# Designing a minibinder against a Streptomycetaceae cupin

The target is a cupin from the Streptomycetaceae.

Target sequence: MDWERLSERPGLDPYLQELALFLDAHFARTFGLLWPENDPVVPLDAGGSPDAALAAYVATGLTALLGWKVAHATGARPPSGHVLVIQSAGSSHWTVLSPGDVAAEVSTLSGEALYLPSGCRSSAVHSDDARHVILVVTDPEEGPPAPPAAPAADGLQG

Starting binder: MSVTIFFARDRSGRYVEALALPISDEGRRLINELKEEGLIRYEDYDLDNNIVIVYLRKRPRRR

Structure prediction before any mutation:
């Protein structure tokens, strides 16, 4: 643990700490699912949607805490690489395939975060009111990614 | 289905209650029931050993 992280603690959101620790534990290893103990304290942003505000807040906060690049995925295409999915509303049911083609079925309810490592394939069925915030996570010290079997988050849009 | 109940250390060193479950339809149904009750904090999947470790809350959290 870096002493500088502790000295920067005033006003630090426990929600962001939990997500950062979760990502650090799982990154480039295996998928996982977290429902943080605390709700995020997102500053109000006039003119933005709640999902866009949450996405910007989490991307900025995690980049600062991890020293990694964390960016909001806003395009119509599912992102490739390492992905953090936050279920902002509704629910989703996922089939997740590791690079070794071992499968698990998981559900995400509102407030939960799903991490999908690079090379992990997924598909999903979403409730009618489902919404997601999708973040792409890059560790600049990570070597070239393994050839992808499929886009990591192709199940995010029904 | 075999369910192992144990206490595990979280990253802060505190003991929390955890379940070791097979990755299966029956395990998924139990996880979904606990999740609907707000009792699950964290799911750690070990695909190589076909086990998920589910870390629980002491009190249900509401959505």
């Amino acid at each position: 643990m870096d002493w500088e992280r502790l000295s920067e603690r005033p006003g630090l959101d426990p929600y962001l700490q939990e997500l950062a620790l979760f990502l650090d534990a799982h990154f480039a290893r295996t998928f996982g699912l977290l429902w943080p103990e605390n709700d995020p304290v997102v500053p109000l942003d006039a003119g933005g949607s709640p999902d866009a505000a949450l996405a910007a807040y989490v991307a900025t906060g995690l980049t600062a805490l991890l020293g990694w690049k964390v960016a909001h995925a806003t395009g119509a295409r599912p992102p490739s690489g390492h992905v953090l999915v936050i279920q902002s509303a509704g629910s989703s049911h996922w089939t997740v395939l590791s690079p070794g083609d071992v499968a698990a079925e998981v559900s995400t309810l509102s407030g939960e975060a799903l991490y999908l490592p690079s090379g992990c394939r997924s598909s999903a069925v979403h409730s009618d009111d489902a919404r997601h915030v999708i973040l792409v996570v890059t560790d600049p010290e990570e070597g070239p990614p393994a050839p992808p079997a499929a886009p990591a988050a192709d199940g995010l849009q029904g | 289905m075999s369910v192992t109940i144990f206490f595990a250390r979280d990253r802060s060193g505190r003991y929390v209650e955890a379940l070791a479950l097979p990755i299966s339809d029956e395990g998924r149904r139990l996880i979904n029931e606990l999740k609907e009750e707000g009792l699950i904090r964290y799911e750690d999947y070990d695909l190589d050993n076909n086990i998920v470790i589910v870390y629980l809350r002491k009190r249900p959290r509401r959505r």

All structures and outcomes here are computed rather than measured, and real binding may differ.

## Round 1: Arg61 to Lys

The interaction between the target and the Lys61 variant is predicted to benefit. In a loop near the binder's C-terminus, lysine keeps arginine's contacts: packing against target Trp35, a hydrogen bond to the Pro36 backbone and a salt bridge with Asp39. It adds a hydrogen bond to the Glu37 backbone, so its compact amine may suit this target loop better. Binder Arg41 lets go of target Glu37, and binder Tyr45 loses a hydrogen bond to target Thr30, but the variant becomes the running best.

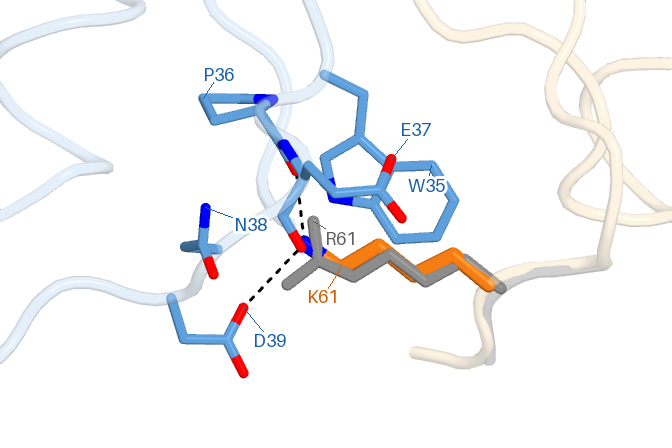
Arg61 (gray) to Lys (orange), with target residues Trp35 through Asp39 in blue. Each close-up shows one of several predicted models, with close polar atoms joined by dashes; the text follows the consensus of the predictions, so the two can differ.

## Round 2: Ser12 to Glu

Compared with the running best, the predicted binding outcome for Glu12 is a wash. This loop serine has no consistent contact with the target. Glutamate brings a negative charge near target Glu18, apparently at little cost, perhaps because a loop side chain can turn away. Serine stays.

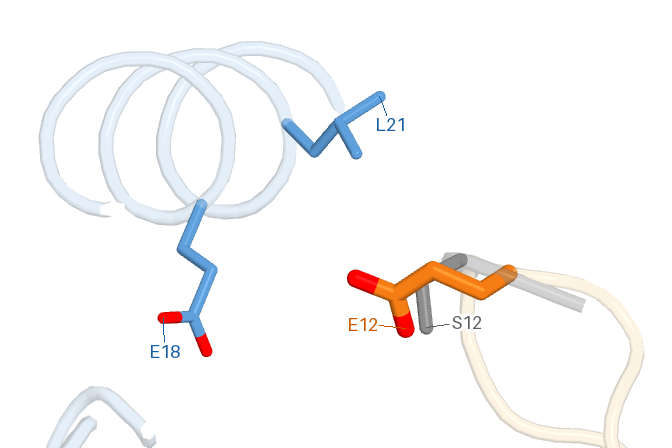
Ser12 to Glu, with target Glu18 and Leu21.

## Round 3: Arg63 to Lys

By the model's reckoning, the Lys63 variant is a much weaker binder than the running best. The binder's terminal arginine lies against target Trp35 and Leu109, hydrogen-bonds to the Ser110 backbone and pairs with Glu112. Lysine holds none of these contacts. Charge alone is evidently not enough, and the site probably needs the flat guanidinium group with its several donors. Arginine is retained.

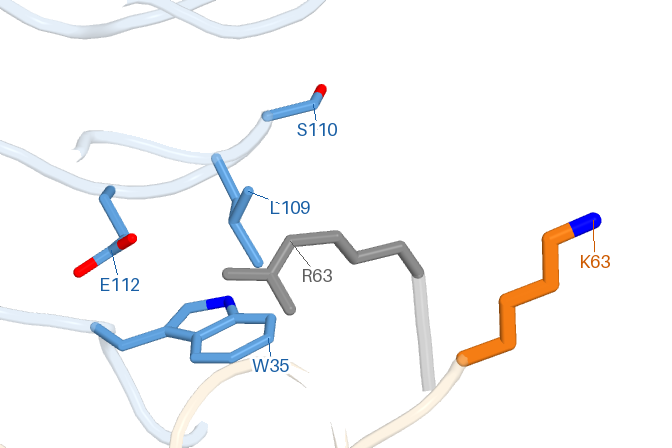
Arg63 to Lys, with target Trp35, Leu109, Ser110 and Glu112.

## Round 4: Arg63 to Glu

The predicted affinity with Glu63 falls far below that of the running best. The model can no longer place the binder reliably, so there are no new contacts to read. Swapping the partner of target Glu112 for another acid would plausibly turn attraction into repulsion. The substitution is dropped.

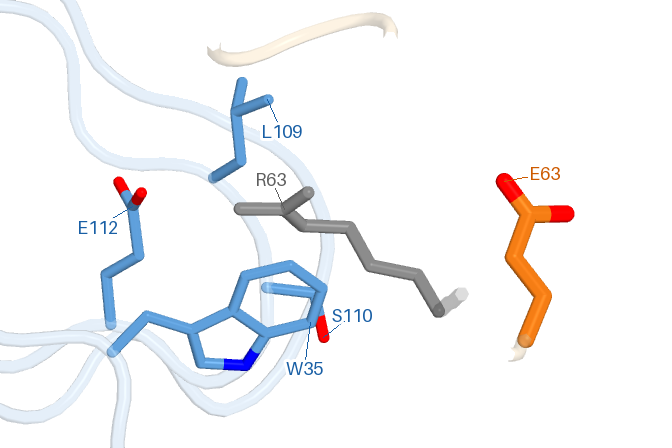
Arg63 to Glu, overlaid on the earlier pose, with target Trp35, Leu109, Ser110 and Glu112.

## Round 5: Leu47 to Val

The modelled interaction is essentially unaffected by Val47. From a binder loop, leucine touches target Phe31, Ser98 and Val102. The shorter valine gives up Ser98 but keeps both hydrophobic partners, which may be the ones that count. Leucine remains.

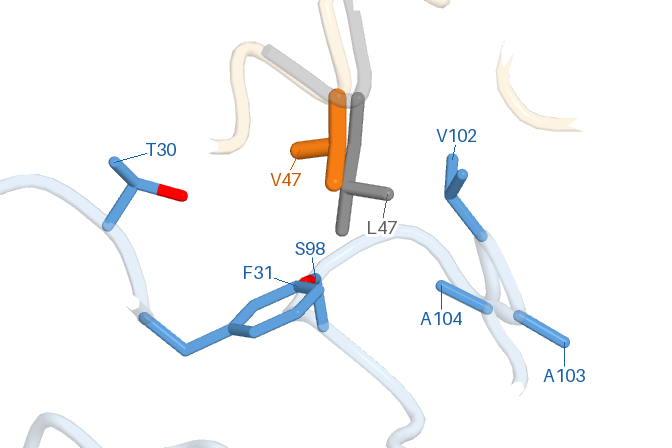
Leu47 to Val, with target Thr30, Phe31, Ser98 and Val102 through Ala104.

## Round 6: Glu43 to Gly

The computed outcome for Gly43 is a large loss against the running best. Glu43, in the binder's third strand, pairs backbone to backbone with target Leu33 and rests against it, though its charge sits near target Glu112. With glycine, no dependable complex emerges. Glycine removes the side-chain packing and is a poor strand former, so I suspect it loosens the pairing between the chains. Glutamate stays.

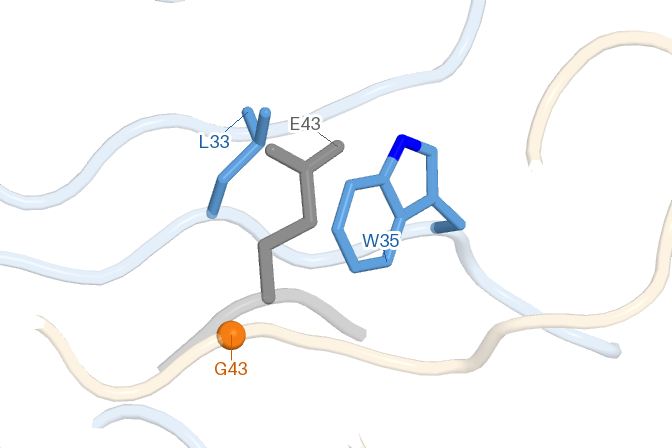
Glu43 to Gly, with target Leu33 and Trp35.

## Round 7: Arg11 to Phe

The model rates the Phe11 variant a much stronger binder than the running best. This loop arginine touches only target Ala25. The phenyl ring instead settles against Glu18, Leu21 and Phe22 on a target helix, and Leu34 on a target strand. Covering that largely hydrophobic patch is the likely source of the gain. Binder Tyr45 also recovers its hydrogen bond to target Thr30, and Phe11 joins Lys61 in the running best.

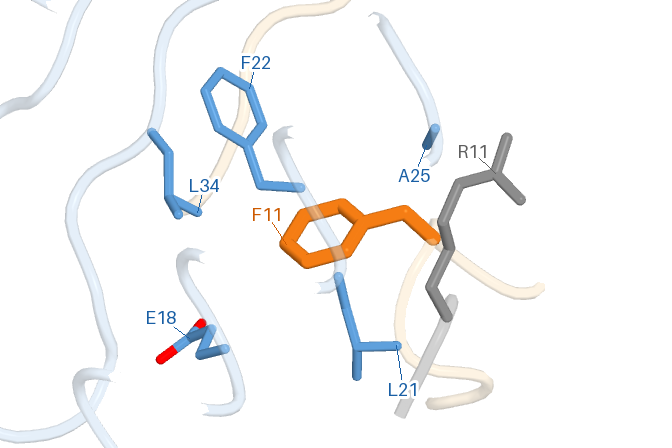
Arg11 to Phe, with target Glu18, Leu21, Phe22, Ala25 and Leu34.

## Round 8: Arg63 to Gln

The expected affinity with Gln63 trails that of the running best. Glutamine only grazes target Trp35 and loses Leu109, Ser110 and Glu112. It can donate hydrogen bonds, but seems to lack the reach and charge to bridge these residues. New contacts from binder Lys35 to target Trp35 and from binder Arg41 to target Glu37 do not make up the difference, so arginine stays.

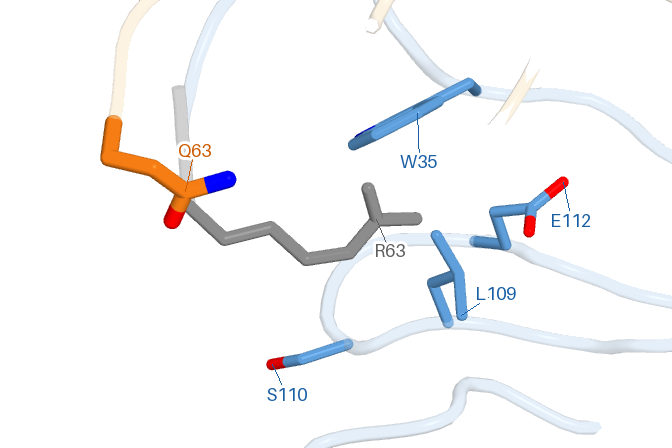
Arg63 to Gln, with target Trp35, Leu109, Ser110 and Glu112.

## Round 9: Arg57 to Ser

The interaction is predicted to suffer with Ser57. From a binder loop, arginine lies against target Trp35, hydrogen-bonds to its backbone and forms a salt bridge with Glu37. Serine makes no lasting contact, and binder Lys61 also loses its links to target Glu37 and Asp39. This suggests that Arg57 helps position the binder's tail, and it is kept.

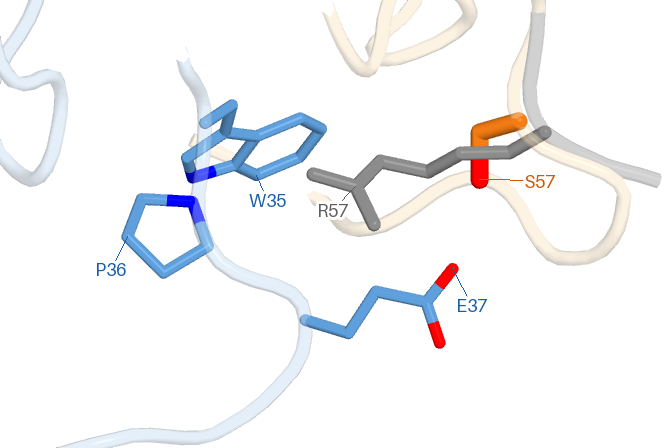
Arg57 to Ser, with target Trp35, Pro36 and Glu37.

## Round 10: Lys61 to Leu

Set against the running best, Leu61 is a large predicted loss. Leucine still leans on target Trp35 but cannot hydrogen-bond to the Pro36 and Glu37 backbone or pair with Asp39. Binder Arg63 also slips from target Leu109 and Ser110. Hydrophobic contact alone appears insufficient to hold the tail, so lysine remains.

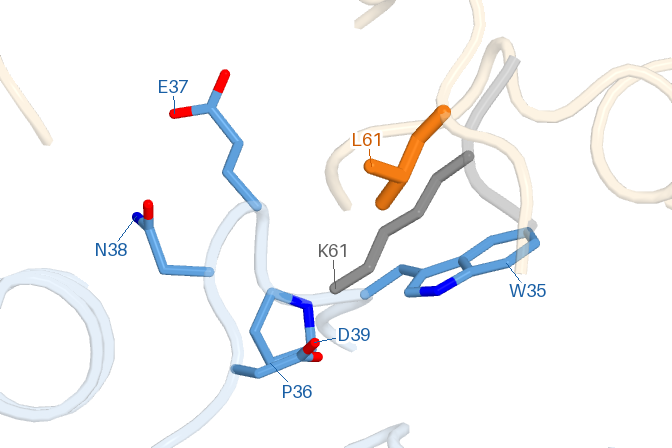
Lys61 to Leu, with target Trp35 through Asp39.

## Round 11: Arg14 to Met

By the model's reckoning, the Met14 variant binds about as well as the running best. Arg14, on the binder's second strand, forms a salt bridge with target Glu37, whereas methionine finds no regular partner. Binder Arg41 picks up Glu37 instead, which may offset the loss. The substitution is not adopted.

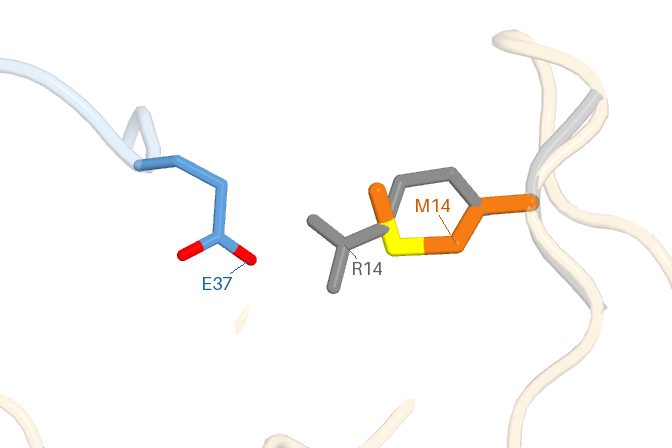
Arg14 to Met, with target Glu37.

## Round 12: Lys61 to His

The computed affinity with His61 lags far behind that of the running best. Like leucine, histidine keeps only the packing on target Trp35, and binder Arg63 is again disturbed, this time losing target Leu109 and Glu112. Histidine is shorter than lysine and mostly neutral, so this position probably needs a long, positively charged side chain. Lysine stays.

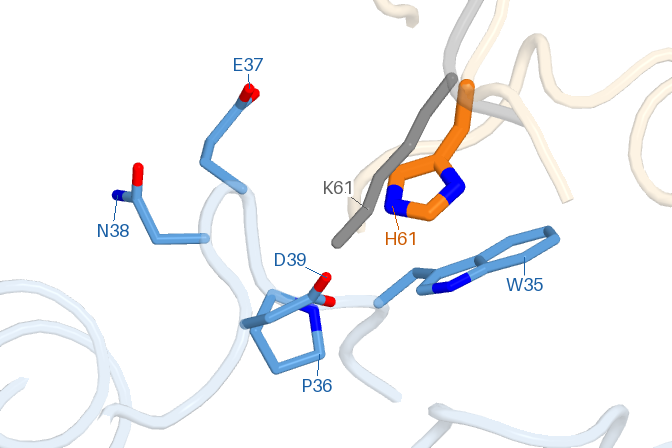
Lys61 to His, with target Trp35 through Asp39.

## Round 13: Arg28 to Asn

The predicted interaction is about the same with Asn28. In the starting design this arginine, on the binder's first helix, forms a salt bridge with target Glu105, but in the running best it merely rests against that residue. Asparagine does the same, so the charge seems dispensable. Arginine is left in place.

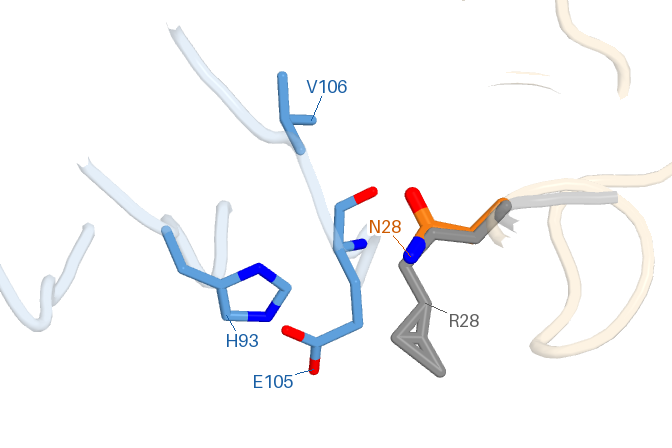
Arg28 to Asn, with target His93, Glu105 and Val106.

## Round 14: Tyr42 to Glu

The modelled outcome for Glu42 is a heavy loss relative to the running best. Tyrosine extends from the binder's third strand to lie against Phe22 and His26 on the target helix, hydrogen-bonding to the histidine. With glutamate, the binder's placement becomes uncertain. A carboxylate is presumably a poor replacement for a ring on this aromatic surface, and tyrosine is retained.

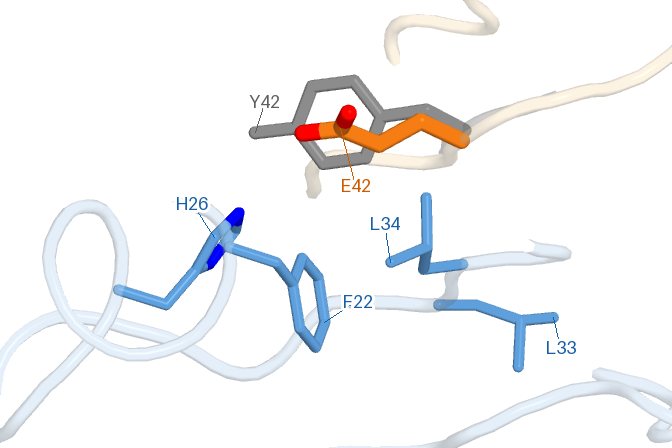
Tyr42 to Glu, overlaid on the earlier pose, with target Phe22, His26, Leu33 and Leu34.

## Round 15: Lys35 to Arg

The model judges the Arg35 variant a stronger binder than the running best. On the binder's first helix, both side chains hydrogen-bond to the target's Ser107 backbone and pair with Glu112, and arginine actually gives up lysine's packing on Leu109 and Glu112. These contacts do not explain the gain, though shifts elsewhere may contribute. Binder Glu43 no longer sits close to target Glu112, binder Arg41 engages target Glu37, and binder Tyr42 trades its hydrogen bond to target His26 for packing on Leu34. Arg35 is carried forward.

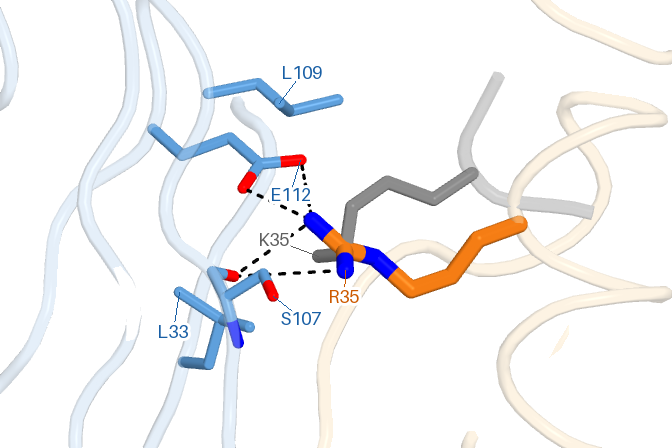
Lys35 to Arg, with target Leu33, Ser107, Leu109 and Glu112.

## Round 16: Arg14 to Tyr

The predicted affinity with Tyr14 roughly equals that of the running best. Tyrosine loses the salt bridge to target Glu37 and makes no stable contact of its own. This time binder Arg41 loses its bridge to Glu37 too, so compensation by Arg41 cannot account for both substitutions. More likely, the Arg14 bridge simply contributes little. The running best is unchanged.

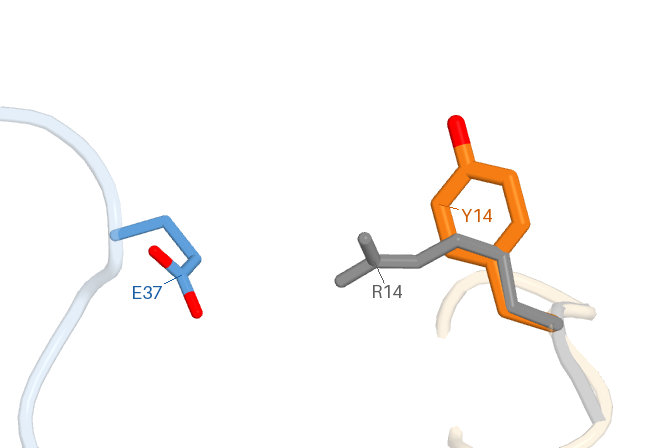
Arg14 to Tyr, with target Glu37.

## Round 17: Arg63 to Asn

The interaction is expected to suffer badly with Asn63. The short, neutral amide keeps none of arginine's contacts with target Trp35, Leu109, Ser110 and Glu112. Taken with lysine, glutamate and glutamine, this suggests that the site needs length, positive charge and a planar head together. Arginine stays.

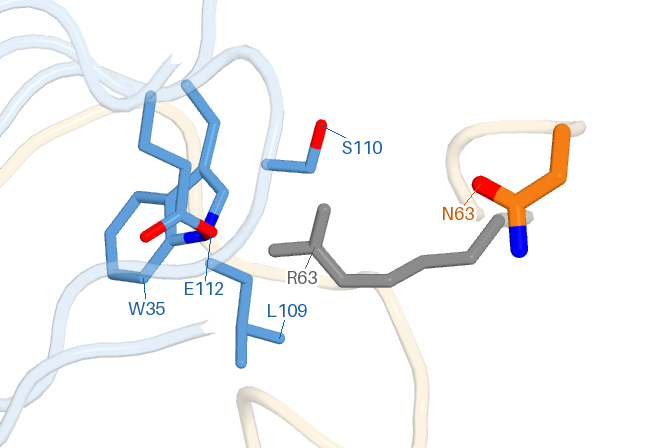
Arg63 to Asn, with target Trp35, Leu109, Ser110 and Glu112.

## Round 18: Arg57 to Lys

Compared with the running best, Lys57 is a large computed loss. Despite its charge, lysine holds neither the target's Trp35 backbone nor Glu37, and binder Lys61 comes away from target Trp35 and Pro36. As with serine, the disturbance spreads along the tail. I infer that the guanidinium matters because it can engage a backbone carbonyl and a carboxylate at once. Arginine is kept.

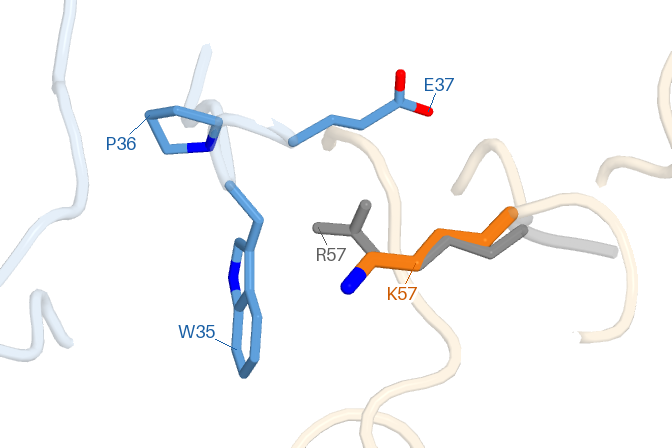
Arg57 to Lys, with target Trp35, Pro36 and Glu37.

## The resulting design

The best design overall comes from round 15 and combines Arg61 to Lys, Arg11 to Phe and Lys35 to Arg. It is predicted to bind far better than the starting design, with a confidently modelled interface.

Final binder: MSVTIFFARDFSGRYVEALALPISDEGRRLINELREEGLIRYEDYDLDNNIVIVYLRKRPKRR

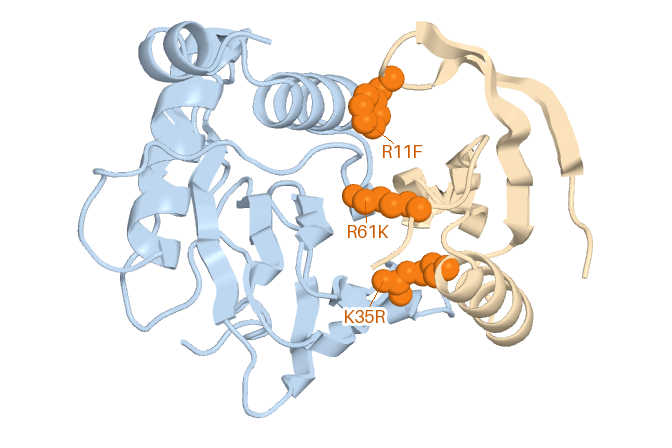
The final complex, with the target in pale blue, the binder in pale orange and the substituted side chains as orange spheres.

## What this target wants from a binder

The predictions favor a binder strand, residues 41 to 45, that pairs with the backbone of target Phe31, Leu33 and Trp35. Beside it, they favor aromatic rings at binder positions 11 and 42, covering target Leu21, Phe22, His26 and Leu34. Glycine at 43 and an acid at 42 are best avoided.

Around target Trp35 and the acidic Glu37, Asp39 and Glu112, the model prefers long, positive side chains that also hydrogen-bond to the target backbone: arginine at binder positions 35, 57 and 63, and lysine at 61. The two are not interchangeable, since lysine at 57 or 63 carries a large predicted cost. Shorter, uncharged residues are disfavored at 57, 61 and 63, as is an acid at 63.

Binder positions 12, 14, 28 and 47 tolerate the substitutions tried, with no predicted gain. A lone salt bridge such as Arg14's appears to matter less than a side chain that ties together several parts of the target.